The starting design is an antibody Fv modelled against an OmpR/PhoB-type domain-containing protein from Bacillales. It sits on loops rich in lysine and arginine and on an adjoining strand, making contact mainly through CDR-H3 and the light chain.

Target sequence: MYLDKDCYLDVSQEVLVKRGLRIHFSRIQFRILERLAQDICRPVSSEEIIAYAWGPHSLVSKDELYVYINRIRNRLEDNPKKPKYLLSVRGYGYILFQRVKDTDLLKKH

Starting design: VH: QVQLQESGPGLVKPSQTLSLTCSFSGFSLSDSSMGVGWIRQPSGKGLEWLAHIYKDDEKDYNPSLKSRLTISKDTSKNQVSLKITSVTAADTAVYFCARTVLPDDYFQSWGQGTLVTVSS VL: DIQMTQSTSSLSASVGDRVTITCRASQSISNDLNWYQQKPGKAVKLLIYWADYLESGVPSRFSGSGSGTDYTLTISSLQQEDFATYFCQQNFDGPLTFGQGTKLEIK

This is the structural model for those sequences.
Amino acid sequence: MYLDKDCYLDVSQEVLVKRGLRIHFSRIQFRILERLAQDICRPVSSEEIIAYAWGPHSLVSKDELYVYINRIRNRLEDNPKKPKYLLSVRGYGYILFQRVKDTDLLKKH
Amino acid sequence: QVQLQESGPGLVKPSQTLSLTCSFSGFSLSDSSMGVGWIRQPSGKGLEWLAHIYKDDEKDYNPSLKSRLTISKDTSKNQVSLKITSVTAADTAVYFCARTVLPDDYFQSWGQGTLVTVSS
Amino acid sequence: DIQMTQSTSSLSASVGDRVTITCRASQSISNDLNWYQQKPGKAVKLLIYWADYLESGVPSRFSGSGSGTDYTLTISSLQQEDFATYFCQQNFDGPLTFGQGTKLEIK
Repeated sequence: MYLDKDCYLDVSQEVLVKRGLRIHFSRIQFRILERLAQDICRPVSSEEIIAYAWGPHSLVSKDELYVYINRIRNRLEDNPKKPKYLLSVRGYGYILFQRVKDTDLLKKH
Repeated sequence: QVQLQESGPGLVKPSQTLSLTCSFSGFSLSDSSMGVGWIRQPSGKGLEWLAHIYKDDEKDYNPSLKSRLTISKDTSKNQVSLKITSVTAADTAVYFCARTVLPDDYFQSWGQGTLVTVSS
Repeated sequence: DIQMTQSTSSLSASVGDRVTITCRASQSISNDLNWYQQKPGKAVKLLIYWADYLESGVPSRFSGSGSGTDYTLTISSLQQEDFATYFCQQNFDGPLTFGQGTKLEIK
């Protein structure tokens, strides 16, 4: 799944390829990204993200999720202070965006 | 079809509060991805970003003006307002409102602008 | 704050010319660079976003390029309606900032 012209998420390899560099995430970090990618460009609740990443019976808090989101942003975002891909939805959860148009997808396939 | 229109007082005296309203159609701030920003242009000069607002009162202000700016919205009326306190001649400009869409802060659709003159 | 510099404030050209307008950021902005067209008495028009994507309804003679700190807007064959002021704008970090503009005039 492409997030940008030179940035794609390889679900089978559990890596992000950004400008030709392979970026590995921890298992939990990758599951968070994977869940968000399943509803790309649509908000996902913190509760649903936690259940997917840590399991449905997890006691993980929203504050702990926030720590993982920041770790993901530091590797994903060009400017983690002003994210373009992984945004918060205040009082709800998070959203993962694409910056790719249909013409770019056709060129890369 | 997205349309935005600014309305303002035209003339404001120094030290008063300038109030502007953006009325828009073709989108709604009930959509969490939609936002409205304000940009101004003094005569013969460049563009200066002032503020923008998204759903749930997510706001951002130009730090150089933040102490004098207030942005607010009325989602049911499709309106966004900007107030600038303690105006001076430096606040004389054409004021634009414009639509922006997350994740990026660039402005896809602009109003035609409204001139505000600060003069005694 | 990220300063955006358009080194040329005014440029004279003729219909049919190829025109290049440059914009430099005070730091790398990762293609978070947009171009706008302004004509007197008209709404500002977005031309290019993400450095090189053409906005819907903008003529294909407009194109954007660049990376890092240096960006360009190119008009491949200038038309009468293209005489305007052009602004670059960065959205990489707050506050949002514009270049001072490049006025394109009839030669």

All structures and outcomes are computed predictions, not measurements. Numbering runs sequentially along each chain and follows no antibody scheme.

Heavy Leu102 and Pro103 rest against target Leu87 and Phe97. Around them, binder aspartates pair with target Lys5, Lys82, Lys84 and Arg99. Each candidate is compared with the reference, the best design so far.

The first candidate is light F92S. The original phenylalanine, in CDR-L3, lies against target Asp78 and Asn79, and its backbone hydrogen-bonds to the latter. The model says the edit greatly weakens the interface. No reliable binding arrangement emerges, so the loss of ring packing is only a plausible cause.

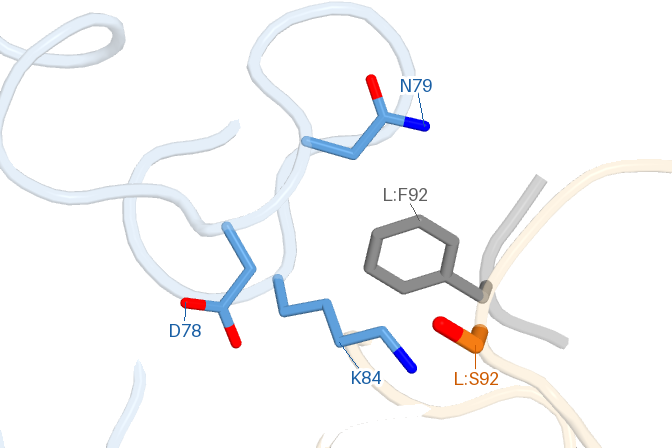
Light F92S, with the old side chain gray, the new one orange, and target Asp78, Asn79 and Lys84 blue. Here and below, any dashes link polar atoms that lie close in one sampled model; a bond that most other predictions lack is treated as absent in the text.

Light Y49Q replaces a framework tyrosine that rests on target Lys101 and hydrogen-bonds to it. As modelled, it appears to impair binding severely. The Fv again cannot be placed with confidence. Glutamine can form hydrogen bonds, but it may be a poor substitute for a flat ring alongside the lysine.

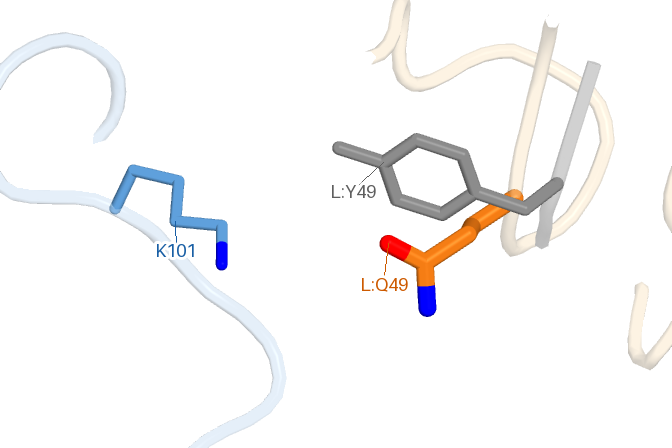
Light Y49Q beside target Lys101.

Light N91D alters a CDR-L3 residue whose backbone hydrogen-bonds to target Lys84. Built into the reference, it is predicted to tighten binding and is carried forward. The aspartate keeps the backbone bond and forms a salt bridge with that lysine, which loses its bridge to heavy Asp104. Heavy Glu58 also gains a salt bridge to target Arg90. Adding a complementary charge with little change in shape probably explains the benefit.

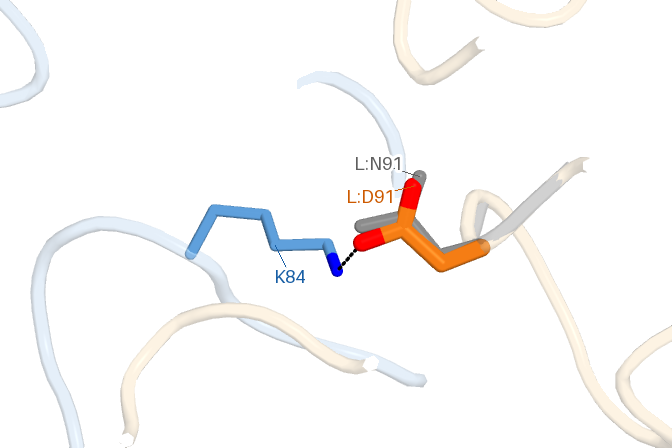
Light N91D beside target Lys84.

Light D91Y exchanges this aspartate, now paired with target Lys84, for tyrosine. Predicted binding suffers greatly. The backbone bond survives and the ring lies against the lysine, but the salt bridge is gone. Heavy Asp105 also loses target Lys82, and heavy Pro103 loses target Leu87, suggesting that the extra bulk disturbs CDR-H3.

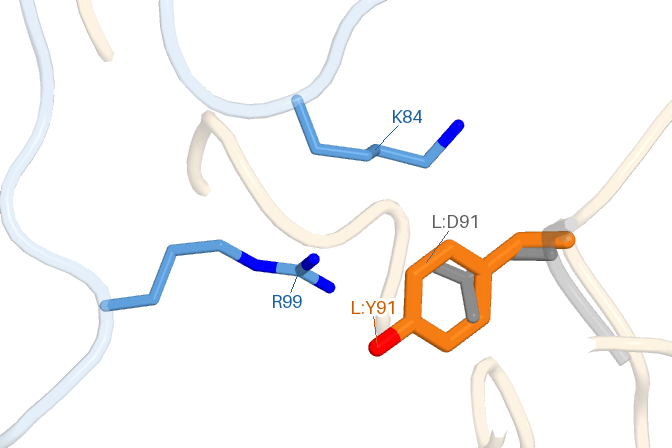
Light D91Y with target Lys84 and Arg99.

Heavy E58Q/light G94D changes a CDR-H2 glutamate paired with target Arg90 and a CDR-L3 glycine that only grazes target Lys82. The model says the pair strengthens the interface, and both edits enter the reference. Heavy Gln58 makes little contact with the arginine, while light Asp94 packs against the lysine and forms a salt bridge. Heavy Pro103 also reaches target Arg99. The new charge pair may contribute, but neither edit is tested alone.

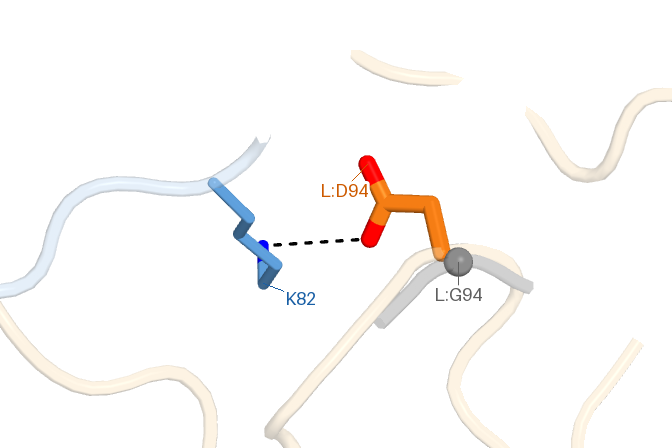
Light G94D beside target Lys82.

Heavy D104P/light D32Y replaces aspartates in CDR-H3 and CDR-L1 that both form salt bridges with target Arg99. The modelled combination appears to impair binding. The proline meets target Lys84, while the tyrosine lies against target Asp78, Lys84 and Arg99 and hydrogen-bonds to the first. These contacts probably fail to compensate for taking both acidic partners from the arginine, although the edits cannot be judged separately.

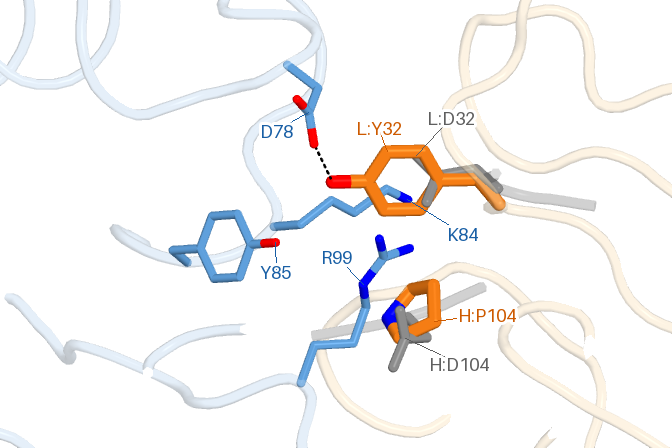
Heavy D104P/light D32Y with target Asp78, Lys84, Tyr85 and Arg99.

Light Y49D puts an acid in place of the tyrosine resting on target Lys101. Introduced into the reference, it is expected to loosen binding. The aspartate forms a salt bridge with the lysine, but the ring packing disappears and light Tyr53 loses contact with target Asp104. Together with the glutamine result, this suggests that polar contact alone cannot replace the ring.

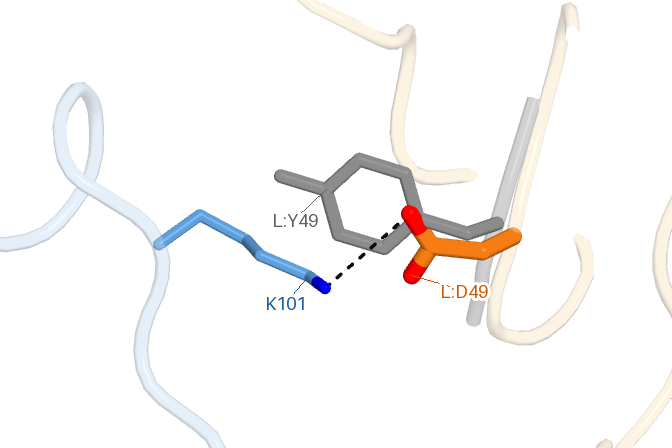
Light Y49D beside target Lys101.

Heavy P103T/light F92S changes the CDR-H3 proline touching target Lys84, Leu87, Phe97 and Arg99, along with the phenylalanine on target Asp78 and Asn79. Computed binding suffers greatly. The threonine retains only the leucine and phenylalanine contacts, and the serine only its backbone bond to target Asn79. Heavy Leu102 also loses target Phe97. Reduced packing is the likely cause, but the serine was already damaging in the starting design, so the cost of threonine is uncertain.

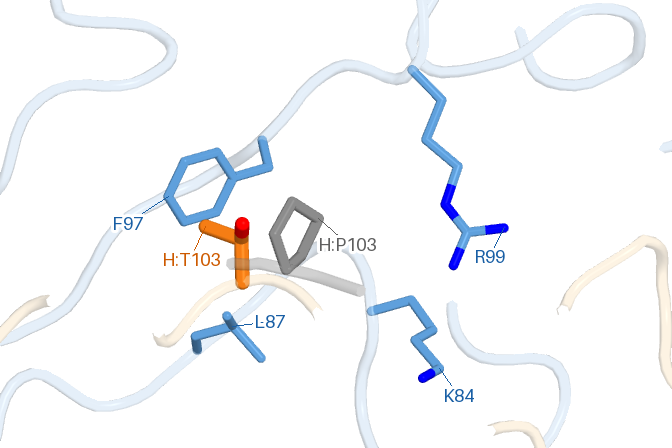
Heavy P103T with target Lys84, Leu87, Phe97 and Arg99.

Heavy K55Y replaces a CDR-H2 lysine that has no consistent target contact. The model says it strengthens the interface, and this candidate becomes the reference. The tyrosine settles against Val89 on the target's strand. Heavy Ser33 now meets target Phe97, and heavy Asp56 contacts target Arg90 and hydrogen-bonds to its backbone, although light Asp52 loses its bridge to target Lys5. The gain may come from covering a hydrophobic side chain, removing a positive charge near a basic surface, or both.

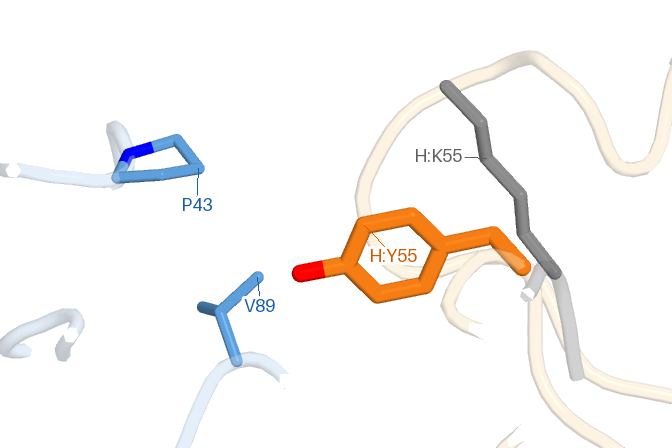
Heavy K55Y with target Pro43 and Val89.

Light F92I substitutes a branched side chain for the ring on target Asp78 and Asn79. In the model, this appears to impair binding. Isoleucine keeps the packing and backbone bond with the asparagine but loses the aspartate, and heavy Tyr55 comes off target Val89. Hydrophobicity alone seems insufficient without the breadth of a ring.

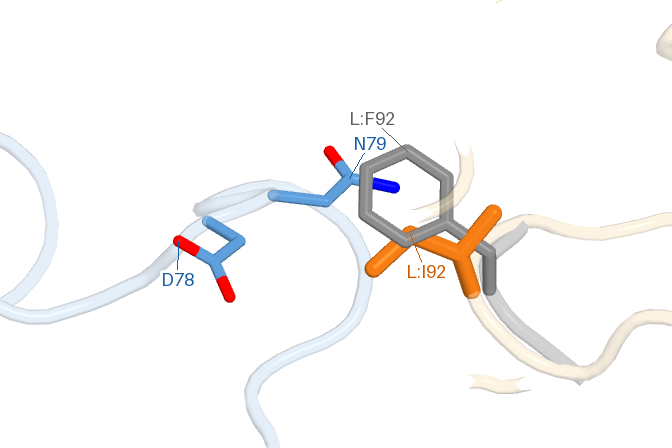
Light F92I with target Asp78 and Asn79.

Heavy D56N/light F92Y neutralizes the CDR-H2 aspartate touching target Val89 and Arg90 and adds a hydroxyl to the ring on target Asp78 and Asn79. Built into the reference, the pair is predicted to loosen binding. The tyrosine keeps the ring's contacts and adds a hydrogen bond to the backbone of target Asp78. Heavy Asn56, however, scarcely reaches the target, heavy Tyr55 loses target Val89, and heavy Asp57 loses a salt bridge to target Arg90. These losses point toward CDR-H2, though this candidate alone cannot establish that.

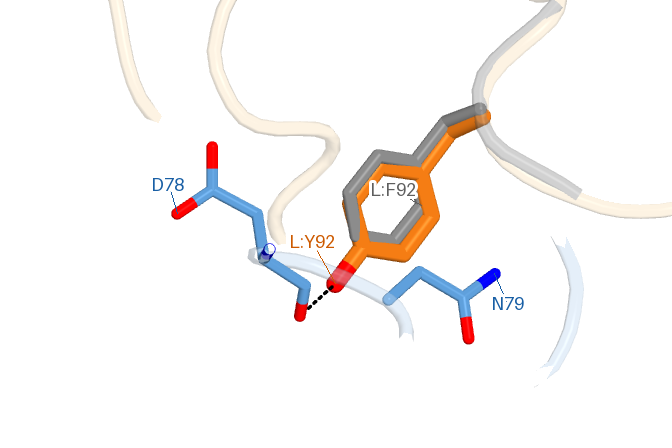
Light F92Y, from the paired edit, with target Asp78 and Asn79.

Light Y53H changes a CDR-L2 tyrosine that touches target Lys101 and hydrogen-bonds to target Asp104, a helix residue. Predicted binding is essentially unaffected, and the reference stands. Histidine keeps the packing and hydrogen bond with the aspartate, which may be enough. It gives up contact with the lysine, and light Tyr49 loses its hydrogen bond there, at little apparent cost.

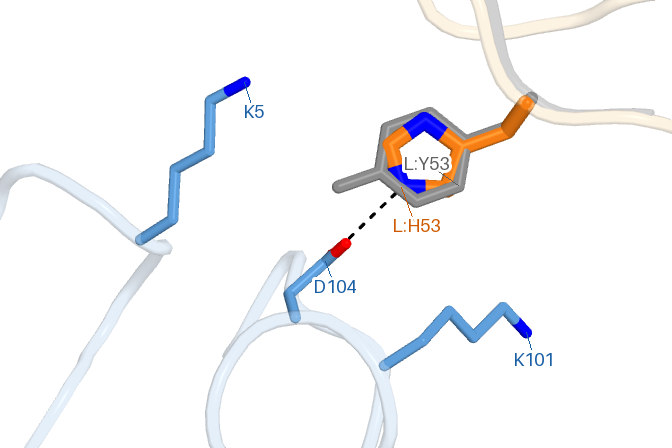
Light Y53H with target Lys5, Lys101 and Asp104.

Heavy Q58Y/light D94Y replaces the glutamine skimming target Arg90 and the aspartate paired with target Lys82. The model says the interface stays about as strong, and neither edit is kept. Heavy Tyr58 remains marginal, while light Tyr94 lies against the lysine without a salt bridge. New bonds from heavy Asp104 to target Lys84 and from the light Asp91 backbone to target Lys82 may offset that loss.

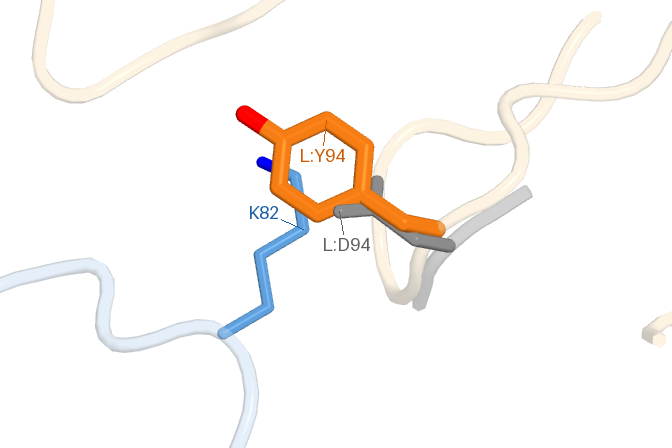
Light D94Y beside target Lys82.

Heavy D56K/light F92G reverses the charge beside target Val89 and Arg90 and removes the ring from target Asp78 and Asn79. As modelled, the pair appears to impair binding severely. The lysine only brushes the arginine, the glycine keeps just its backbone bond, and heavy Ser33, Tyr55 and Asp57 all lose contacts. Charge repulsion and lost packing could both contribute.

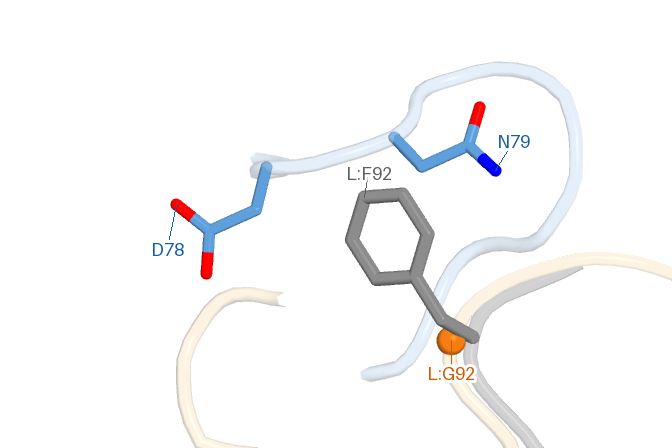
Light F92G with target Asp78 and Asn79.

Light F92Y, on its own, adds a hydroxyl to the ring lying against target Asp78 and Asn79. Placed in the reference, it is predicted to preserve binding and is not carried forward. The original contacts persist, and the extra hydrogen bond to the backbone of target Asp78 brings no evident gain. This implicates heavy D56N in the earlier pair's decline.

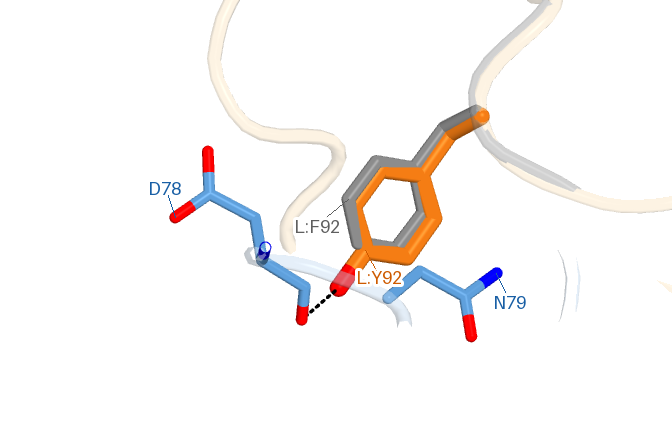
Light F92Y alone with target Asp78 and Asn79.

The best design overall carries heavy K55Y/E58Q and light N91D/G94D. It is predicted to bind far better than the starting design, and its interface is modelled with confidence.

Final design: VH: QVQLQESGPGLVKPSQTLSLTCSFSGFSLSDSSMGVGWIRQPSGKGLEWLAHIYYDDQKDYNPSLKSRLTISKDTSKNQVSLKITSVTAADTAVYFCARTVLPDDYFQSWGQGTLVTVSS VL: DIQMTQSTSSLSASVGDRVTITCRASQSISNDLNWYQQKPGKAVKLLIYWADYLESGVPSRFSGSGSGTDYTLTISSLQQEDFATYFCQQDFDDPLTFGQGTKLEIK

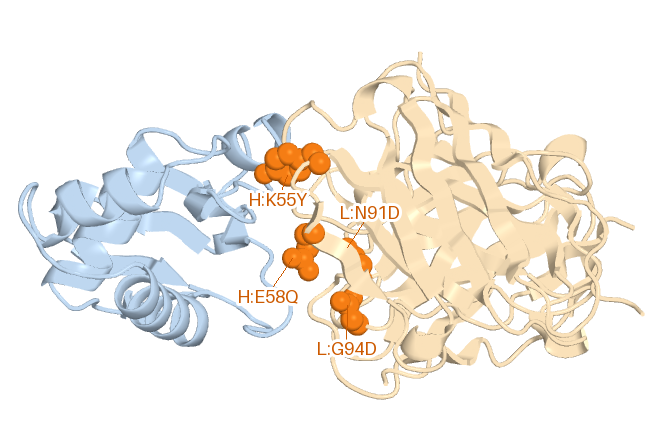
The final complex, with the target pale blue, the binder pale orange and side chains that differ from the start as orange spheres.

Against this target, the predictions favor hydrophobic packing surrounded by acidic side chains. Heavy Leu102 and Pro103 cover target Leu87 and Phe97, and heavy Tyr55 extends that patch to target Val89. Light Asp91 pairs with target Lys84, light Asp32 and heavy Asp104 with target Arg99, and heavy Asp105 and light Asp94 with target Lys82, while heavy Asp56 and Asp57 engage target Arg90. Rings are favored at light 49, as tyrosine, and at light 92, as phenylalanine or tyrosine. Light 53 tolerates histidine, and heavy 58 and light 94 jointly tolerate tyrosine. The predictions argue against bulk at light 91, losing the acid at heavy 56, removing both acidic partners of target Arg99, and giving up the ring at light 49 or 92, even where a salt bridge replaces it.